Side-chain replacements in a minibinder against a Bacillus DUF2262 domain-containing protein

The target, a DUF2262 domain-containing protein from Bacillus: SLRTANQLMQEQAKWDSSIKSFAANQLIDLAKDRKEQDESAEKQEELTLNQFISRISLESLHVYPQGEFEVYYHDGDLFWGHVIIVTGNINGSFHDAHIAG

The starting binder, a helical miniprotein of 69 residues: MESEAEAIRRRQAEYARDLQYAYEAAKHDPELLDGYRETLNDFYANGLITEKDYVMGLRLYRWALRRLQ

Predicted complex (target, then binder):
């Protein structure tokens, strides 16, 4: 777990980009569903993956045995202040992205 | 060591994740969407998710219903 945390910190920019991309691909449809329920949305631009990625920011990282991790992102007002949670492994496998309040 | 409060939040987050998957599976199917609503209400009534998660779920449910019309 310390080794996993150190590895992610040393390559933070690379992993952050990859994890955010995974989160965006997993959650963009949910974010669009949330956005479209707003009746004033007729004047808003279509939410893109790049906009999703640019709006979320790292909150914290949790590490577990065997290279497993959980990354928490602030939602950038995409999901009414819910946190975005991405789980995966340092071997490059991303398992899941979901939101919680 | 995880505190009791942290354990409750983690468990609530797990139920919220289950609801997210249920919504994704159900949002294009009226029969499944009815089941999602029942599950959403049941989870909240039993304290398994937060009010914040419940309100978001209700809004997604209403939007999905409108889209299916």
């Amino acid at each position: 777990s310390l080794r996993t945390a150190n590895q992610l910190m040393q390559e933070q920019a690379k992993w952050d980009s990859s994890i955010k991309s995974f989160a965006a691909n997993q959650l963009i449809d949910l974010a669009k569903d949330r956005k479209e329920q707003d009746e004033s949305a007729e004047k808003q631009e279509e939410l893109t993956l790049n906009q999703f990625i640019s709006r979320i920011s790292l909150e914290s990282l949790h590490v577990y045995p065997q290279g497993e991790f959980e990354v928490y992102y602030h939602d950038g007002d995409l999901f009414w202040g819910h946190v975005i949670i991405v789980t995966g492994n340092i071997n490059g496998s991303f398992h899941d992205a979901h939101i919680a309040g | 060591m995880e505190s009791e409060a942290e354990a409750i939040r983690r468990r609530q987050a797990e139920y919220a994740r289950d609801l997210q998957y249920a919504y994704e599976a159900a949002k294009h199917d009226p029969e499944l969407l009815d089941g999602y609503r029942e599950t959403l209400n049941d989870f909240y009534a039993n304290g398994l998710i937060t009010e914040k998660d419940y309100v978001m779920g209700l809004r997604l449910y209403r939007w999905a219903l409108r889209r299916l019309q």

The site on the target had a helix on one side, carrying Leu30 and the polar residues Asp33, Arg34, Glu36 and Gln37. Strands contributed Tyr64, Glu70, Ile85 and the stretch from Asp96 to Ala100, while loops supplied Phe79 to His82 and the last residue, Gly101. All structures and binding effects here are model predictions, and experiments might show something different.

Each mutant was compared with the reference, meaning the best design up to that point. At first this was the starting binder, which could not be placed on the target with confidence.

M56F, in the binder's third helix, was predicted to leave binding about as it was. The mutant did have a defined pose, with Phe56 against the target's Leu30, Arg34, Phe79, Trp80, His82 and Ile99. Such largely aromatic and aliphatic surroundings would ordinarily suit a phenyl ring, but the contacts brought no clear advantage, and the replacement was not kept.

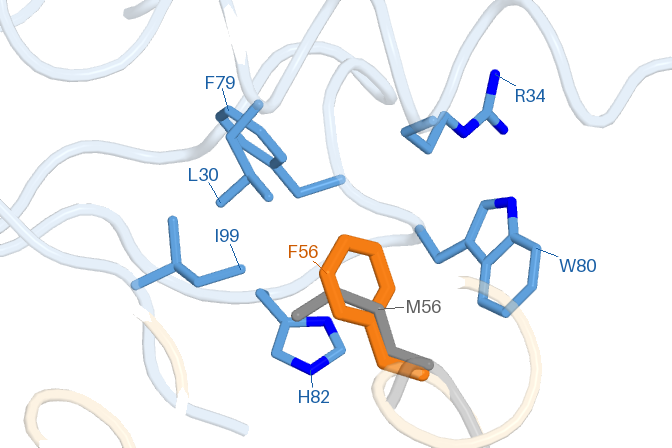
M56F, with the old side chain in gray, the new one in orange, and target Leu30, Arg34, Phe79, Trp80, His82 and Ile99 in blue. Dashes in these pictures mark polar contacts in a single prediction; a bond that most other predictions lack is treated as absent in the text.

Computationally, the binder carrying R66Y bound less well than the reference. This exchanged a positive charge for an aromatic ring near the end of the third helix. Neither version had a reliable pose, so there were no contacts to explain the loss.

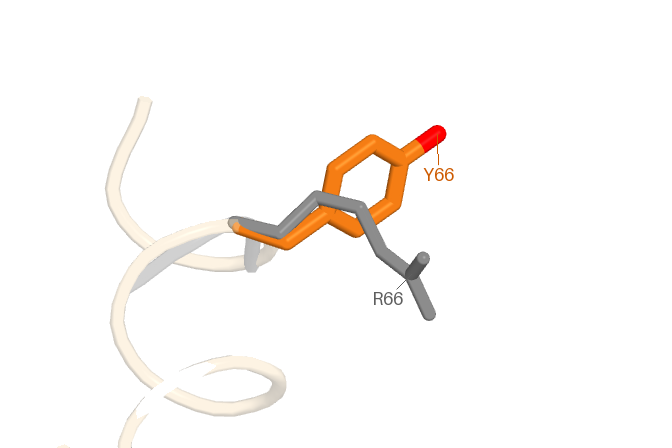
R66Y, with the old binder superposed on the new pose and no target residue near enough to draw.

For the R59G mutant, predicted binding deteriorated, and the placement remained uncertain. Glycine generally destabilizes helices and may have done so in the third helix here, though that is only an inference. Arg59 stayed.

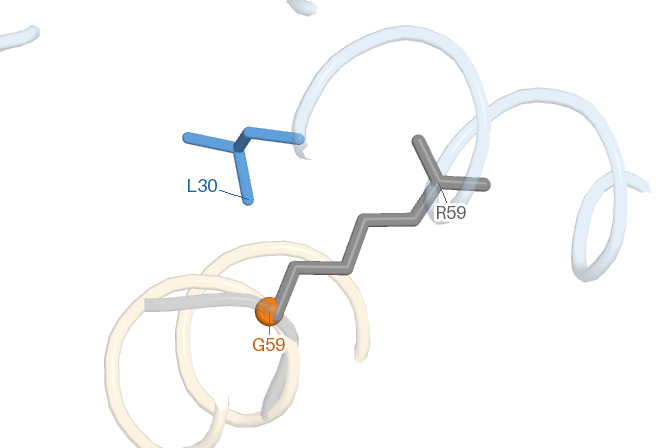
R59G, with the old binder superposed on the new pose and target Leu30 shown.

W63L, one turn further along, was predicted to strengthen binding. The binder now docked in a defined way, with Leu63 against Asp33 and Glu36 of the target helix. A leucine can lie along the carbon portions of such polar side chains, and it may have been easier to accommodate than the bulky indole. This mutant became the reference.

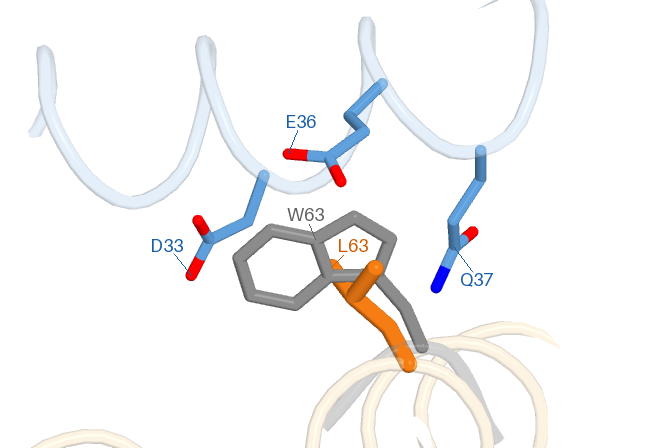
W63L beside target Asp33, Glu36 and Gln37.

In the calculations, the binder carrying A13I bound far better than the reference. Ala13, in the first helix, had only grazed the target's Ile85, His98 and Ala100, whereas isoleucine packed against Ile85 and Ala100. The larger hydrophobic side chain probably filled space left open over the strands. Elsewhere, binder Arg9 gained a hydrogen bond to the backbone of target Gly101, and binder Met56 reached target Phe79, suggesting better seating of both helices. A13I was carried forward with W63L.

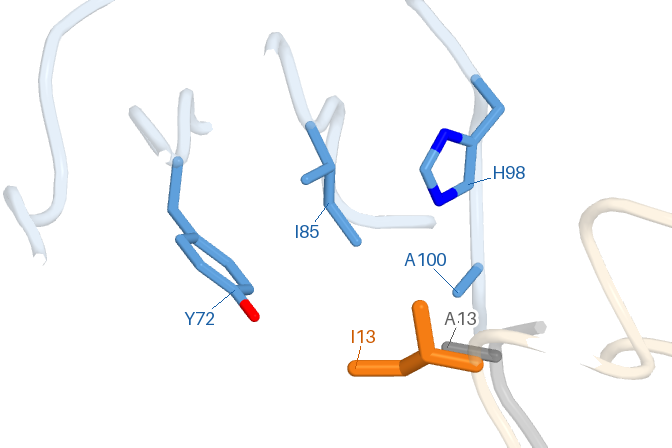
A13I among target Tyr72, Ile85, His98 and Ala100.

For M56L/L60G, modelled binding deteriorated sharply. Leu56 kept the methionine's contacts with target Arg34, His82 and Ile99, and traded Phe79 for Trp80. Leu60 had rested on target Leu30 and Asp33, but glycine only brushed Arg34 and Gln37. Lost packing and a more flexible third helix were plausible causes, although the two replacements could not be judged separately. Neither was kept.

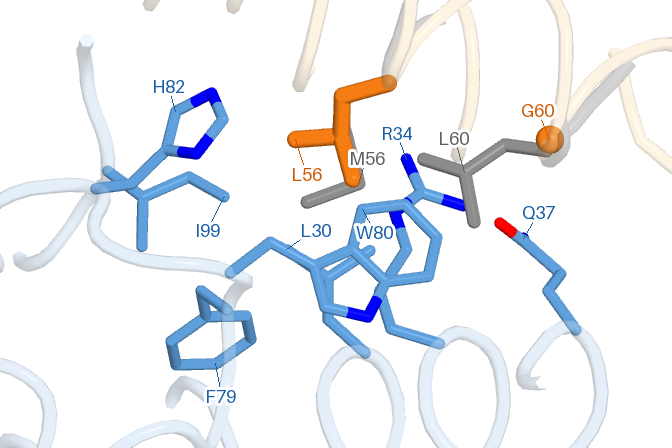
M56L/L60G with target Leu30, Arg34, Gln37, Phe79, Trp80, His82 and Ile99.

R9L, in the first helix, was predicted to weaken binding greatly. Arginine had hydrogen-bonded to the backbone of target Gly101, while leucine, whose side chain has no donor, found no stable partner. Binder Met56 picked up target Trp80, without making up the difference. The end of the target chain seemed to call for a long polar side chain, and Arg9 was retained.

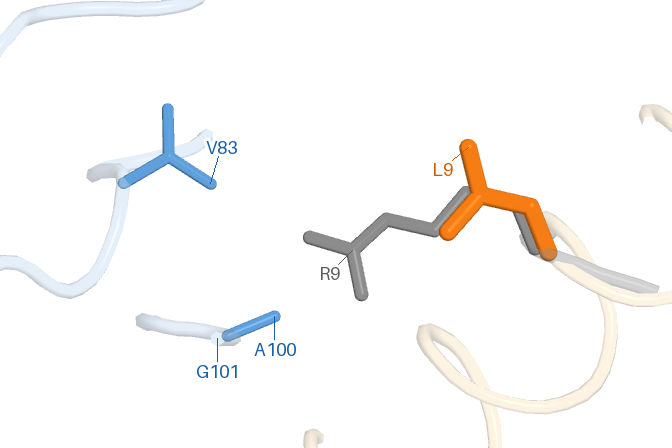
R9L near target Val83, Ala100 and Gly101.

Computationally, the binder carrying Q20R/E24R bound comparably to the reference. In the first helix, Gln20 had packed against target Leu30 and His98 and hydrogen-bonded to the backbone of Ala97 and Ile99. Arg20 lay against Leu30 and Ile99 without those bonds. Glu24 had skimmed target Leu30, and Arg24 extended this light contact to Gln26, Leu27 and Ala97, while binder Met56 gained target Trp80. Gains may have offset losses, and the reference stood.

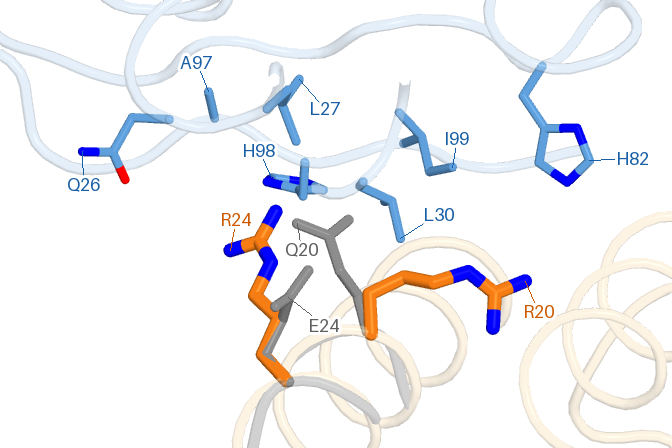
Q20R/E24R with target Gln26, Leu27, Leu30, Ala97, His98 and Ile99.

For the D53Q mutant, predicted binding fell steeply. Asp53, in the third helix, had hydrogen-bonded to target His82 and to the backbone of Gly101. Glutamine merely leaned on Gly101, and the bond from binder Arg9 to that residue disappeared too. The short carboxylate apparently supported a polar network that the longer, neutral amide could not, so Asp53 stayed.

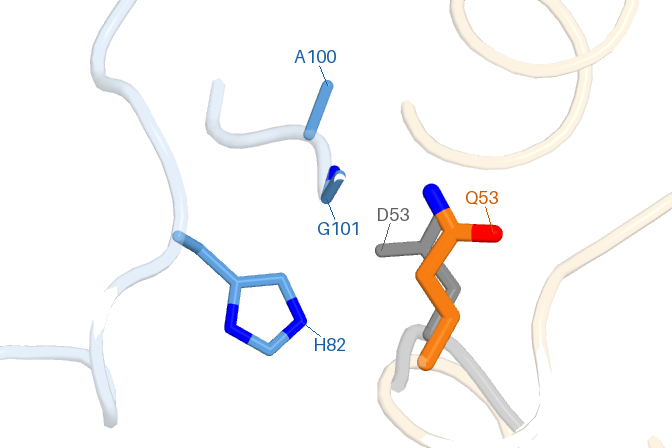
D53Q beside target His82, Ala100 and Gly101.

Y21N, in the first helix, was expected to leave binding essentially unchanged. The tyrosine had hydrogen-bonded to target Asp96, and the shorter asparagine made no lasting contact. That bond was probably worth little, as is common where water can take a partner's place. The replacement was not adopted.

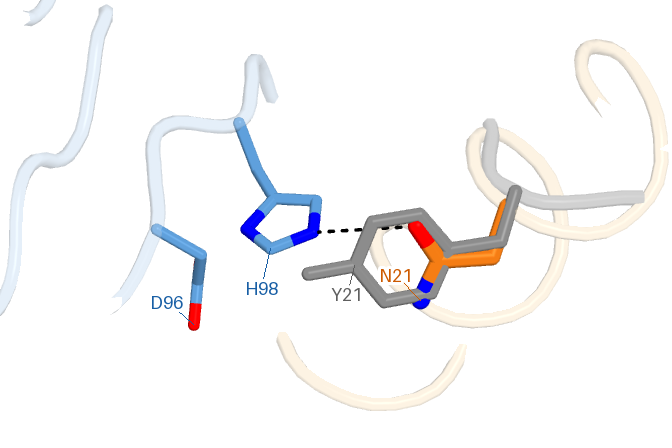
Y21N near target Asp96 and His98.

As modelled, the binder carrying L60Q bound less well than the reference. Leucine's packing against target Leu30 and Asp33 gave way to glancing contacts with Leu30 and Gln37, and binder Gln20 also lost its packing on Leu30. A polar amide seemed a poor cover for this hydrophobic spot on the target helix, and the mutant was set aside.

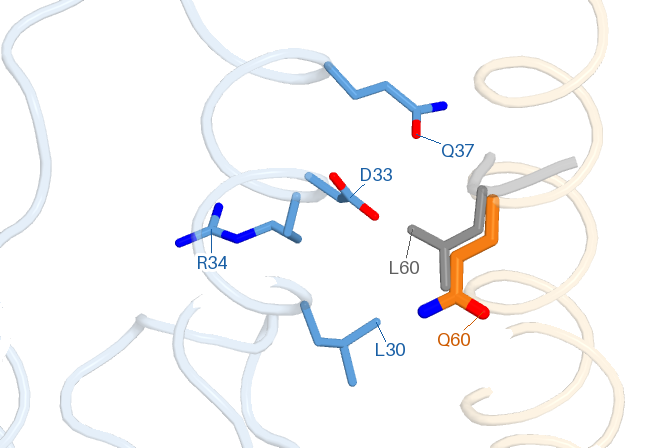
L60Q facing target Leu30, Asp33, Arg34 and Gln37.

For Y21H, predicted binding stayed about the same. Histidine preserved the hydrogen bond to target Asp96. Since keeping the bond and losing it with asparagine gave similar outcomes, binder position 21 appeared tolerant. Tyr21 remained in the reference.

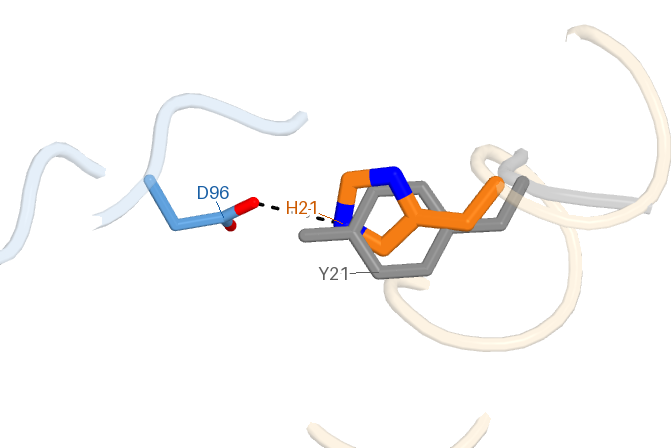
Y21H beside target Asp96.

L63W, which restored the binder's original residue, was predicted to weaken binding. Both side chains packed against target Asp33, Glu36 and Gln37, so the difference showed in their neighbours. The backbone of binder Leu60 gained a hydrogen bond to target Gln37, but binder Arg67 lost its salt bridge with target Asp33. The indole may have shifted the end of the third helix enough to break that pair. Leu63 was kept.

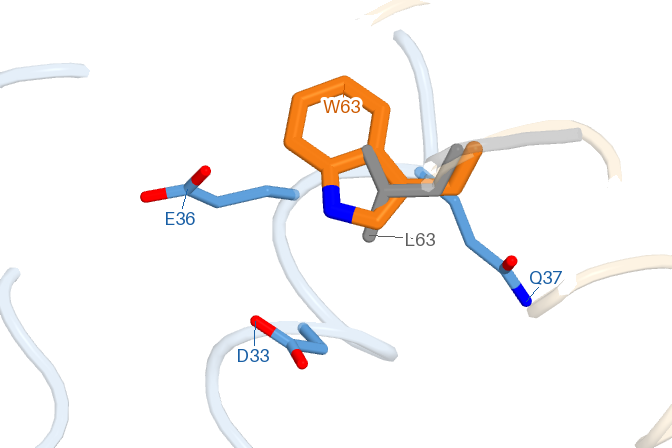
L63W against target Asp33, Glu36 and Gln37.

Computationally, the binder carrying L60V compared unfavorably with the reference. Valine scarcely reached target Leu30 and lost leucine's contact with Asp33, and new packing between binder Tyr21 and target Asp96 did not compensate. Hydrophobicity alone thus seemed insufficient, with valine probably too short to span the gap between the helices. It was not carried forward.

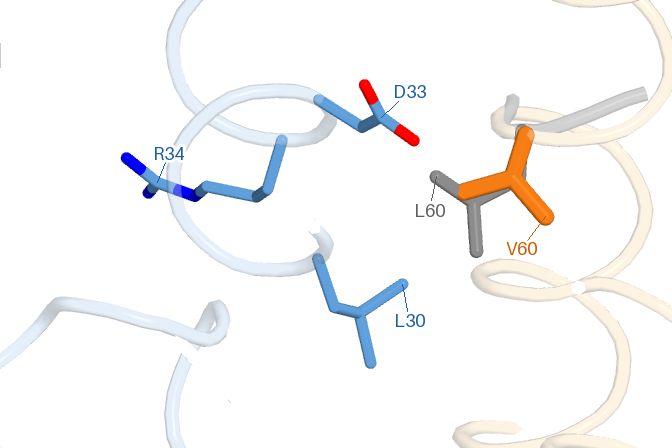
L60V facing target Leu30, Asp33 and Arg34.

For the D53S mutant, modelled binding deteriorated. Serine kept the hydrogen bond to target His82 but not the one to the Gly101 backbone, and binder Lys52 no longer packed against Gly101. Partial survival of the network could explain why serine cost less than glutamine had. Asp53 again stayed.

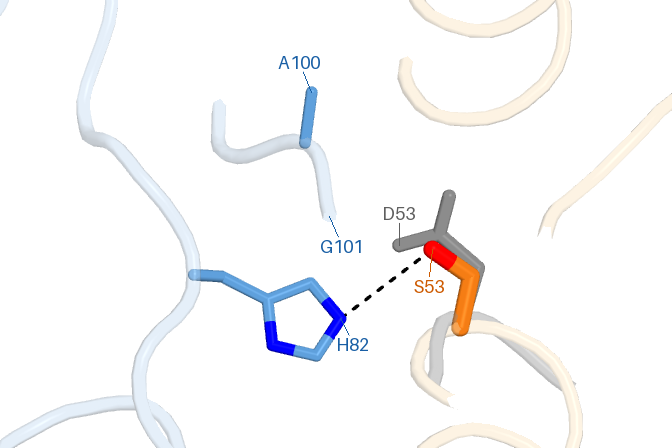
D53S beside target His82, Ala100 and Gly101.

M56F/L60F, in the third helix, was predicted to strengthen binding. Phe56 retained the methionine's contacts with target Arg34, Phe79, His82 and Ile99 and added Trp80. Phe60 retained the leucine's contacts with target Leu30 and Asp33 and added Arg34, and binder Asp53 gained packing against target Gly101. Two rings a turn apart probably filled the space between the target's helix and loop more completely. M56F alone had been neutral, but in the starting background, and L60F was never tested alone, so the credit went to the pair. Both were kept.

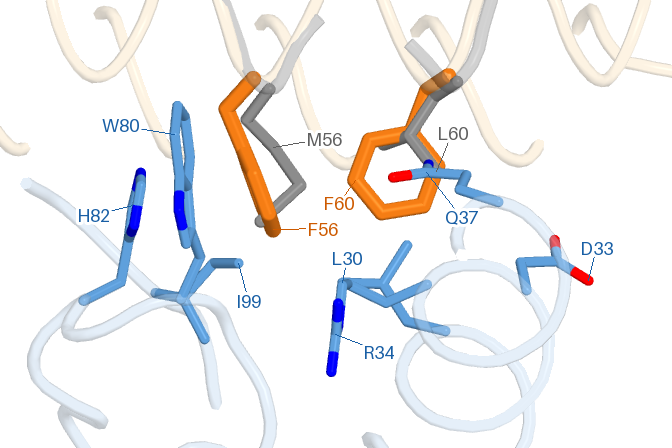
M56F/L60F with target Leu30, Asp33, Arg34, Gln37, Trp80, His82 and Ile99.

The best design overall was A13I/M56F/L60F/W63L, which had a confidently modelled interface and was predicted to bind far better than the starting binder.

Its sequence: MESEAEAIRRRQIEYARDLQYAYEAAKHDPELLDGYRETLNDFYANGLITEKDYVFGLRFYRLALRRLQ

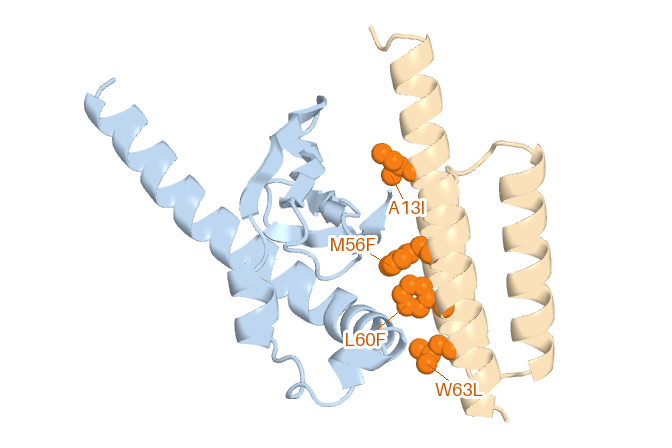
The whole final complex, with the target in pale blue, the binder in pale orange and the side chains of A13I/M56F/L60F/W63L as orange spheres.

Taken together, the predictions favored well-sized hydrophobic side chains on the binder's first and third helices. These were isoleucine at 13 over target Ile85 and Ala100, paired phenylalanines at 56 and 60 spanning from the target's Phe79 to His82 loop across to Leu30 and Arg34, and leucine at 63 along the target helix. They also favored keeping binder Arg9 and Asp53 for their hydrogen bonds around target Gly101 and His82. Salt bridges bordered the final interface, from binder Arg10 to target Glu70, Lys27 to target Asp33, and Arg67 to target Asp33 and Glu36, although none of these binder residues was tested by replacement.

The predictions disfavored short or polar side chains at binder position 60, tryptophan at 63, leucine at 9, and glutamine or serine at 53. Both mutants that put glycine into the third helix also fared worse, as did tyrosine at 66. Position 21, and positions 20 and 24 changed together, accepted the replacements tried with little predicted effect.